# A nanobody against the helical face of a starvation-inducible DNA-binding protein

The surface covered by this nanobody was mostly helical, with a little loop at its margins, and mixed charged side chains with hydrophobic ones. It belonged to a starvation-inducible DNA-binding protein from Alphaproteobacteria. Nothing was measured: all structures and outcomes here were computed predictions.

Target sequence: MRNDNVMSETEAKSIAKGLARVLADTHRLYVKTHGFHWNVEGQRFRTLHLMFEEQYTDQWNALDTIAERIRALGHYAPSSYADFEELSSVEEERGVPGPWEMVRKLIHDNELVVRTMREIRPMIDDAGDDASGNILDDRLTEHEKQIWMMKSMLKDVENKDQVTSSVLNDLS

Starting nanobody: QVQLVESGGGLVQPGGRLRLSCAASGFTFPINIMQWYRQSPGTERELVAAIFSDPRFTDYGDSVKGRFTISRDNAKTTVYLEMNSLKPEDTATYYCSAFSGSKKYWGRGTQVTVSS

Predicted complex (target, then binder):
């Protein structure tokens, strides 16, 4: 049930459409990250396998939060693969890239989700939609943390030609 | 100096067409969402259309959906509103708005009059 002091119908619709783009981005990122968890290989397998699991688990939990906010705004959430294809800026992965290319792709995709969220946030604030703003704050924090961590990992990988003790130091 | 300048308004017969433009200048931060609002005397401003920085993503008020098309030229920092099948109910002052940084900016408006 909506309060009498909530935003206009047109504002709620625009915010719901913005959140639908975030939902679509998050769902495609989740699927890609989960698949990379299944298929990753190589010397850093355990580190990447566990990191991808932490990421997709967070992304999966976020889907419900975002979709239910769309519902609370009075609109249906997109829920088909075709809807996600149309709405998302994140591209599907159809292959199995090498482990460090997986990381590069996830950095890029997390940055796309951040871009989508940052674009809609001022419209949410203008409408006084604090609940949607709070959701985006939490998501921005998590995505930006993951981008930083993955970028840090890539710096060390590109410089390594001897693997044993210096690798352990870089990961701590 | 920050400016949003609307143009293209005028008098048109019902069923006619108009194209509004809004040129942005003087902004130091990137312009994100751009919007068109309209207001008739004695009413509140209403959001007519919005376009995101990725121009594939747009939204429209129910009363104009299917008749109006918003678009933007990011290189010229200009937003457009193509208005087709105009009705007397579309008579209003049309205002451009834009978000840049954390602030919302407004143009001075352009008058559209649809008279039978």

Numbering is sequential along each chain, not by an antibody scheme. Mutated residues belong to the binder, and the partners they touch to the target. Each variant was made from, and compared with, the best design up to that point, called the parent sequence.

## p.Ser53Met/p.Phe57Trp/p.Asp59Lys

In CDR2, Ser53 hydrogen-bonded to target Glu119, Phe57 lay against Arg21 and Leu87, and Asp59 hydrogen-bonded to Ser14 and formed a salt bridge with Lys17. With these mutations, the binder ended up binding worse in the prediction. It had no reliable placement. Putting lysine beside Lys17 may have turned attraction into repulsion, though either bulkier replacement could also have interfered.

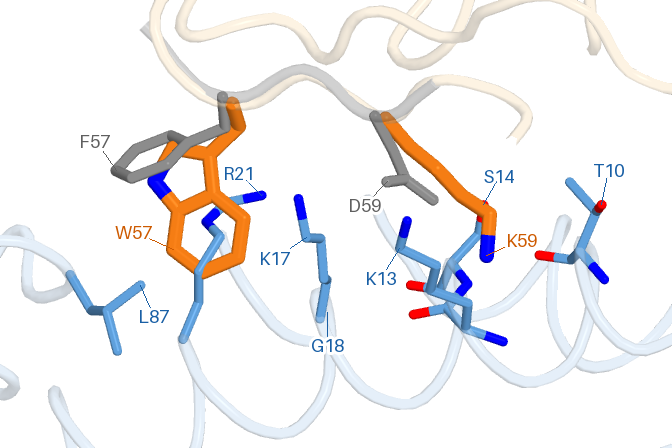
Binder p.Phe57Trp/p.Asp59Lys laid onto the parent pose near target Ser14, Lys17, Arg21 and Leu87, with old side chains gray, new ones orange and target residues blue. Dashes in these pictures mark polar contacts in a single prediction; a bond that most other predictions lack is treated as absent in the text.

## p.Ser53Val/p.Asp59Gly/p.Lys104Ser

Ser53 and Asp59 made the polar contacts just described, while Lys104 in CDR3 paired with target Asp126. Versus the parent sequence, this variant was predicted to be the weaker binder. Its position was uncertain, perhaps because a hydroxyl and both salt-bridging side chains had gone at once.

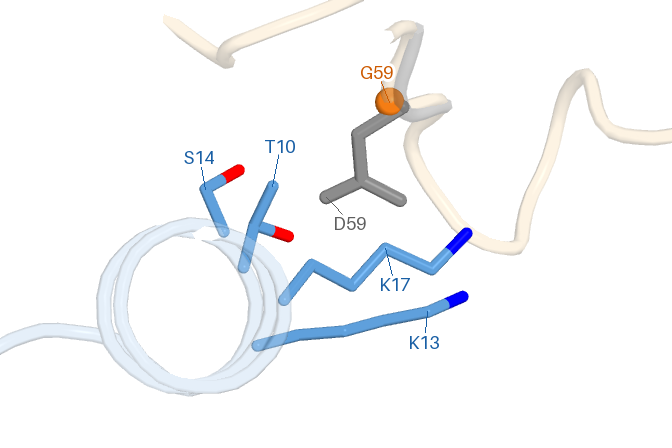
The p.Asp59Gly mutation laid onto the parent pose near target Lys13, Ser14 and Lys17.

## p.Thr58Ala

Thr58 in CDR2 only grazed target Lys17. The variant, modelled in complex with the target, was seemingly a stronger binder, and it became the parent sequence. The backbone of Ala58 now hydrogen-bonded to Lys17. Elsewhere, binder Leu47 gained contact with Glu11, Phe52 with Lys17, and the Tyr60 backbone bonded to Lys13. Trimming the branched side chain may have let this stretch settle against the helix.

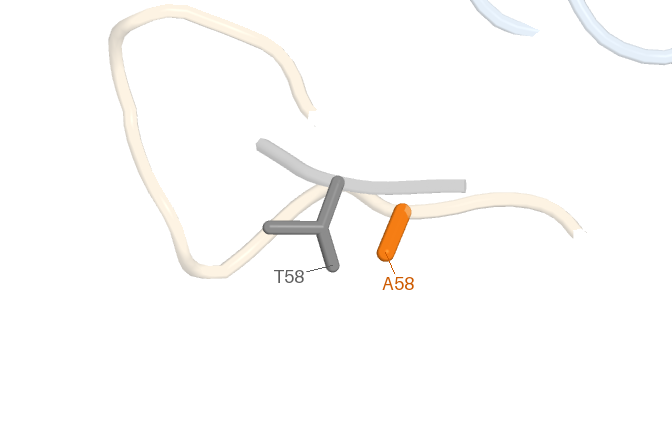
The p.Thr58Ala mutation, with no target residue close enough to be drawn.

## p.Phe52Leu/p.Phe57Asp/p.Phe99Arg

Phe52 sat against target Lys17, Gly18, Glu119, Ile120 and Met123. Phe57 covered Arg21 and Leu87, and Phe99 in CDR3 rested on Pro122, Met123 and Asp126. This binder was expected to bind far less avidly than the parent sequence. No dependable pose emerged. Stripping out the rings and adding charges beside nonpolar surface probably cost packing, but the blame could not be divided.

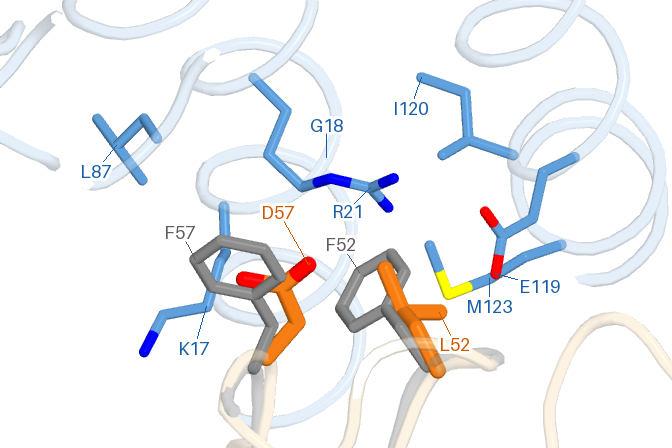
The p.Phe52Leu/p.Phe57Asp mutations laid onto the parent pose near target Lys17, Arg21, Leu87, Ile120 and Met123.

## p.Ile33Phe/p.Asp59Leu/p.Lys104Thr

Ile33 in CDR1 touched target Glu119 and Met123. Asp59 lay along Lys13, Ser14 and Lys17, bonding to the Ser14 backbone, and Lys104 paired with Asp126. With these mutations, the modelled binder gripped the target much worse and could not be placed with confidence. Leucine cannot offer aspartate's hydrogen bond, nor threonine a salt bridge, and the ring at 33 may have been too large.

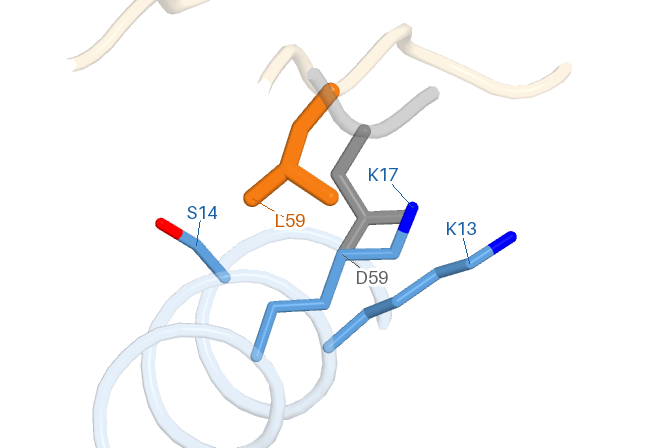
The p.Asp59Leu mutation beside target Lys13, Ser14 and Lys17.

## p.Phe99Lys

Phe99 spanned target Pro122, Met123 and Asp126. With lysine there, the binder was predicted to hold the target far less firmly, and its pose was unresolved. Lysine might in principle have paired with Asp126, but a flexible, charged chain was probably a poor substitute for a flat ring over proline and methionine.

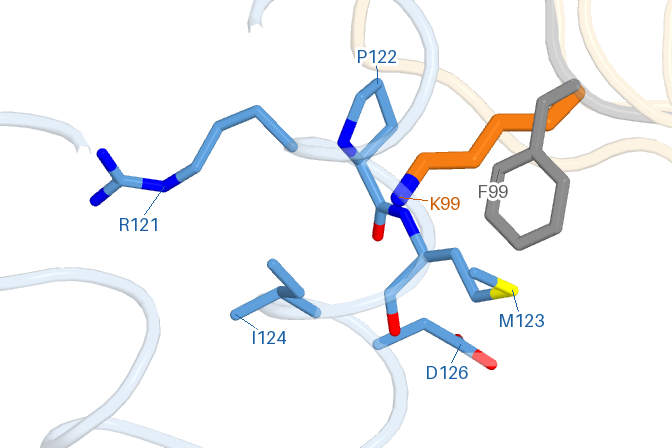
The p.Phe99Lys mutation laid onto the parent pose near target Pro122, Met123 and Asp126.

## p.Ile33Val/p.Ala58Thr/p.Phe99Glu

Ile33 and Phe99 both leaned on target Met123, and the Ala58 backbone bonded to Lys17. As for this combination, the binder ended up with much worse predicted binding. The model gave no trustworthy arrangement. Glutamate may have been repelled by Asp126, while the variant also shortened residue 33 and undid the favorable change at 58.

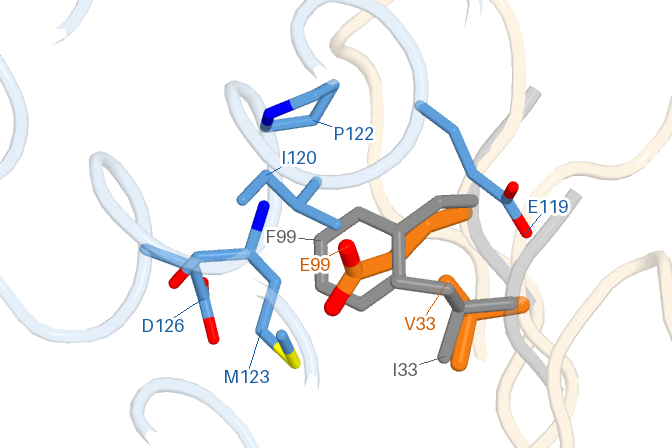
The p.Ile33Val/p.Phe99Glu mutations laid onto the parent pose near target Glu119, Pro122, Met123 and Asp126.

## p.Phe99Tyr

This mutation added just a hydroxyl to the ring lying on target Pro122, Met123 and Asp126. Versus the parent sequence, the variant was computed to be by far the weaker binder. It lacked a credible pose, so aromaticity alone seemed insufficient. The hydroxyl may have had no room, or no partner to replace the water it would shed.

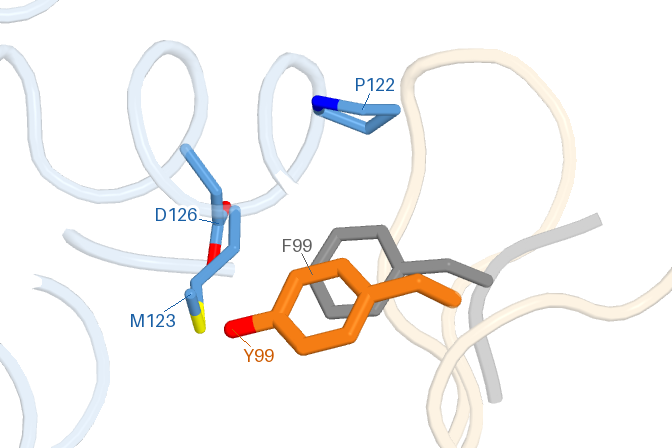
The p.Phe99Tyr mutation beside target Pro122, Met123 and Asp126.

## p.Phe52His/p.Ser53Thr

Phe52 bridged the target's Lys17–Gly18 stretch and the helix bearing Glu119, Ile120 and Met123, while Ser53 hydrogen-bonded to Glu119. Modelled with the target, this variant appeared to be a much stronger binder and became the parent sequence. His52 exchanged the broad packing for a hydrogen bond to Arg21. Thr53 kept the bonds to Glu119 and also packed against it. A polar ring and an extra methyl plausibly suited these charged neighbors, though neither mutation was tested alone.

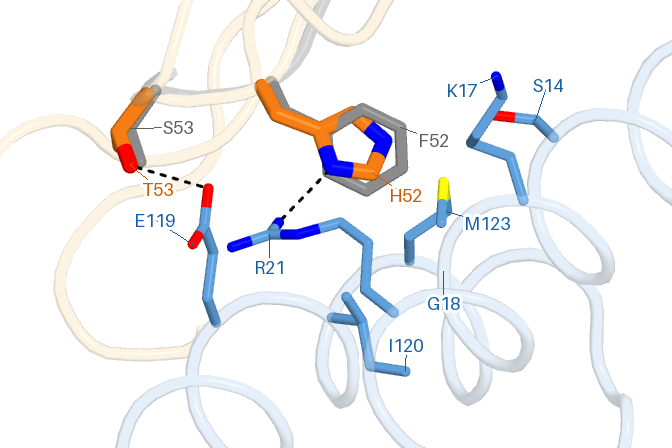
The p.Phe52His/p.Ser53Thr mutations among target Lys17, Arg21, Glu119, Ile120 and Met123.

## p.Asn32Ser/p.Phe57Gln/p.Lys103Asp

Asn32 in CDR1 rested against target Glu119, Phe57 covered Arg21 and Leu87, and Lys103 in CDR3 had no consistent partner. This binder was expected to bind more avidly than the parent sequence, which it replaced.

Gln57 preserved the packing, extended it to Lys17, and hydrogen-bonded to Lys17 and the Glu86 backbone. Ser32 hardly reached Glu119, and Asp103 remained without a steady contact. Binder Asp59 gained a hydrogen bond to Ser14, while Arg56 lost its bond to the Glu86 backbone. Glutamine's ability both to pack and to bond was a likely contributor, but it was not isolated.

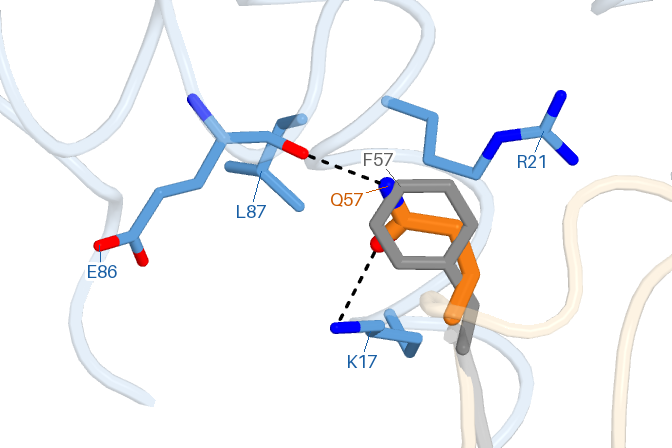
The p.Phe57Gln mutation beside target Lys17, Arg21, Glu86 and Leu87.

## p.Ala50Thr/p.His52Pro

Ala50 in CDR2 brushed target Ser14, and His52 both packed against and hydrogen-bonded to Arg21. With these mutations, the binder gripped the target far worse in the model. Thr50 added no contact, and Pro52 touched Arg21 without bonding to it. Binder Ile33, Leu47 and Thr53 lost their packing on Ile120, Glu11 and Glu119, respectively, suggesting a wider shift, possibly because proline constrained the loop.

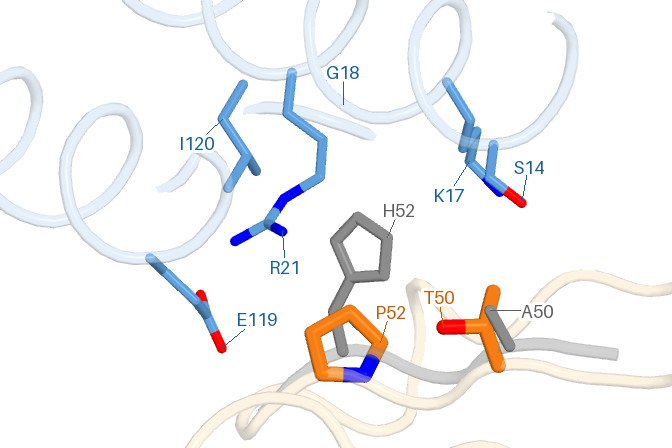
The p.Ala50Thr/p.His52Pro mutations near target Ser14, Lys17, Arg21 and Glu119.

## p.Phe99Ser

In the current parent sequence, Phe99 still covered target Pro122, Met123 and Asp126. With serine, the binder held the target much less firmly in the prediction and found no well-defined position. So small and polar a side chain presumably left the proline and methionine uncovered.

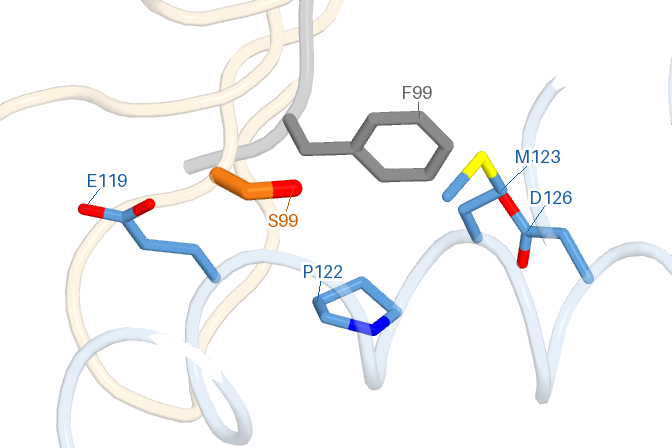
The p.Phe99Ser mutation near target Glu119, Pro122, Met123 and Asp126.

## p.Thr53Leu/p.Ala58Ser/p.Phe99Tyr

Thr53 bonded to and packed against target Glu119, Ala58 by now only skimmed Lys17, and Phe99 occupied its usual patch. This combination left the binder with far worse predicted binding and an uncertain pose. Tyrosine at 99 had already been costly alone, and losing the hydroxyl at 53 may have added to the damage.

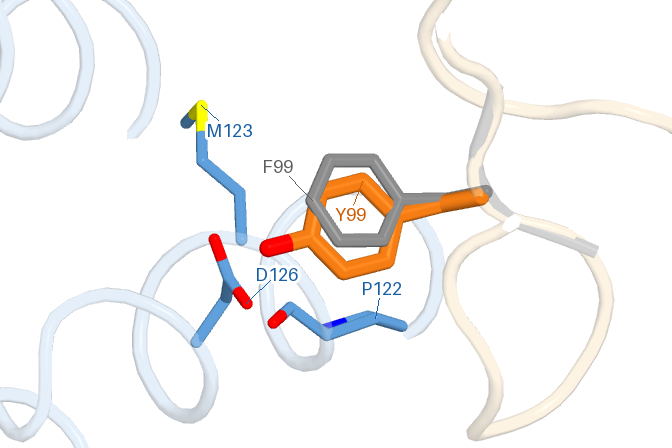
The p.Phe99Tyr mutation laid onto the parent pose near target Pro122, Met123 and Asp126.

## p.Ile33Pro/p.Thr53Ser/p.Gln57Phe

Ile33 lay on target Ile120 and Met123, Thr53 engaged Glu119, and Gln57 packed and bonded around Lys17, Arg21, Glu86 and Leu87. Against the parent sequence, this variant was predicted to be much the weaker binder. Pro33 merely grazed Glu119, Ser53 kept only its backbone bond, and Phe57 packed on Arg21 and Leu87 without hydrogen bonding. Binder Asp59 also lost its bond to Ser14. The decline probably reflected these losses together.

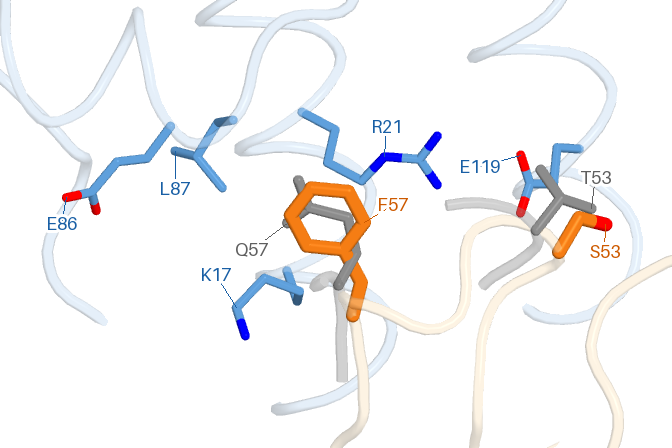
The p.Thr53Ser/p.Gln57Phe mutations near target Lys17, Arg21, Glu86, Leu87 and Glu119.

## p.Gln35Ser/p.Arg56Trp

Both positions were peripheral: Gln35 in CDR1 brushed target Met123, and Arg56 in CDR2 brushed Glu86 and Ser88. In the modelled complex, the variant seemed a far weaker binder, with no reliable placement. Such light contacts did not explain the drop, although removing a positive charge near Glu86 could have mattered.

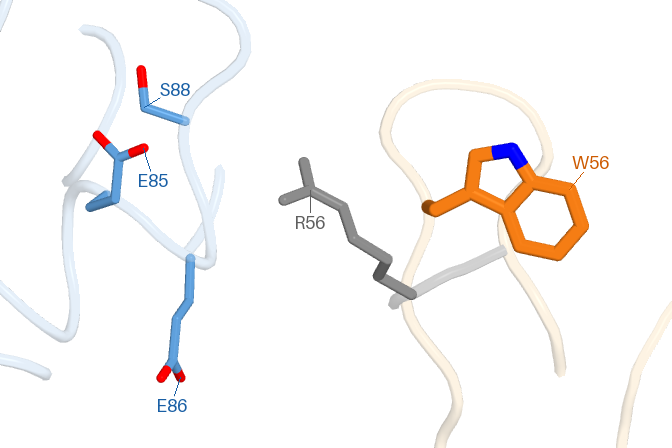
The p.Arg56Trp mutation laid onto the parent pose near target Glu85, Glu86 and Ser88.

## p.Ser102Ala

Ser102 in CDR3 made only glancing contact with target Pro122. The alanine variant was expected to bind far less avidly than the parent sequence. Ala102 touched Pro122 just as lightly, so the contacts offered no explanation. The hydroxyl might have helped to shape the loop.

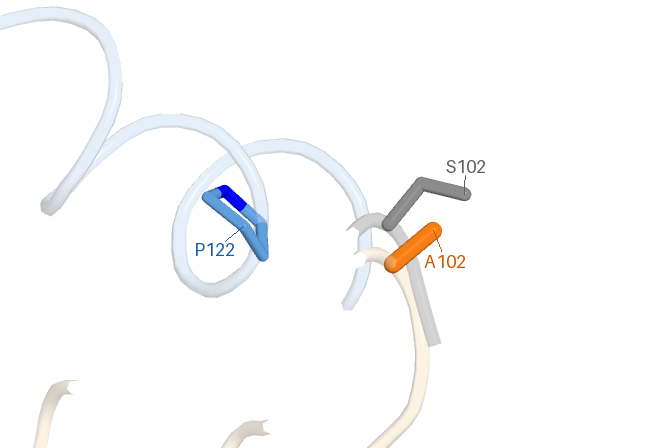
The p.Ser102Ala mutation beside target Pro122.

## p.Asp59Asn

Asp59 rested against target Ser14 and hydrogen-bonded to it. With asparagine, the predicted grip was much worse, and the binder could not be positioned reliably. The residues are nearly the same size, so the negative charge, near Lys13 and Lys17, or the carboxylate's way of accepting hydrogen bonds probably mattered.

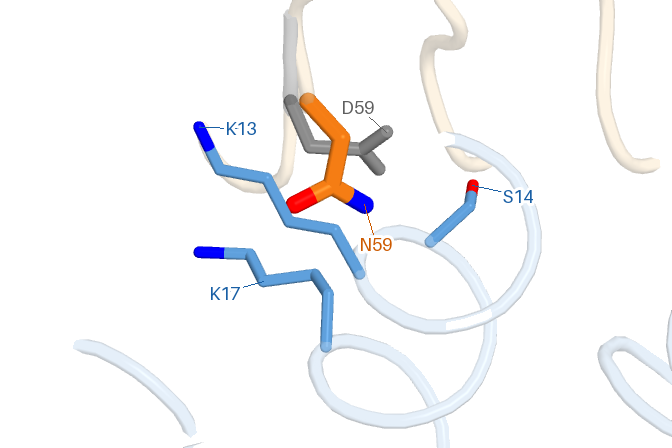
The p.Asp59Asn mutation laid onto the parent pose near target Lys13, Ser14 and Lys17.

## What the target asked of a binder

The best design carried p.Asn32Ser/p.Phe52His/p.Ser53Thr/p.Phe57Gln/p.Thr58Ala/p.Lys103Asp. It had a confidently modelled interface and was predicted to bind far better than the starting nanobody.

Final sequence: QVQLVESGGGLVQPGGRLRLSCAASGFTFPISIMQWYRQSPGTERELVAAIHTDPRQADYGDSVKGRFTISRDNAKTTVYLEMNSLKPEDTATYYCSAFSGSDKYWGRGTQVTVSS

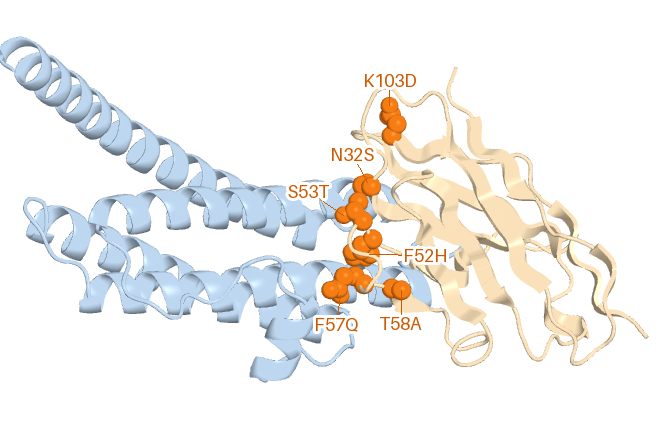
The whole final complex, with the target pale blue, the binder pale orange and side chains that differ from the start as orange spheres.

The predictions favored nonpolar cover for the target's Ile120, Pro122 and Met123, supplied by binder Ile33 and Phe99, with Lys104 pairing with Asp126 alongside. No replacement at 99 was tolerated, not even tyrosine. The evidence for 33 and 104 came only from combined mutations.

In CDR2, they favored polar side chains that also pack: His52 against target Arg21, Thr53 against Glu119, and Gln57 among Lys17, Arg21, Leu87 and the Glu86 backbone. A small alanine suited position 58, and an aspartate at 59 suited Ser14 and its basic surroundings. The binder's framework completed the interface, with Leu47 on Thr10 and Glu11, and the Tyr60 backbone and Asp62 engaging Lys13, although binder Lys65 remained close to that like charge.

The predictions argued against replacing Phe99 or neutralizing Asp59 and, less directly, against proline at 33 or 52 and side chains without a hydroxyl at 53. They also counseled against treating a lightly contacting residue such as Ser102 as free to change.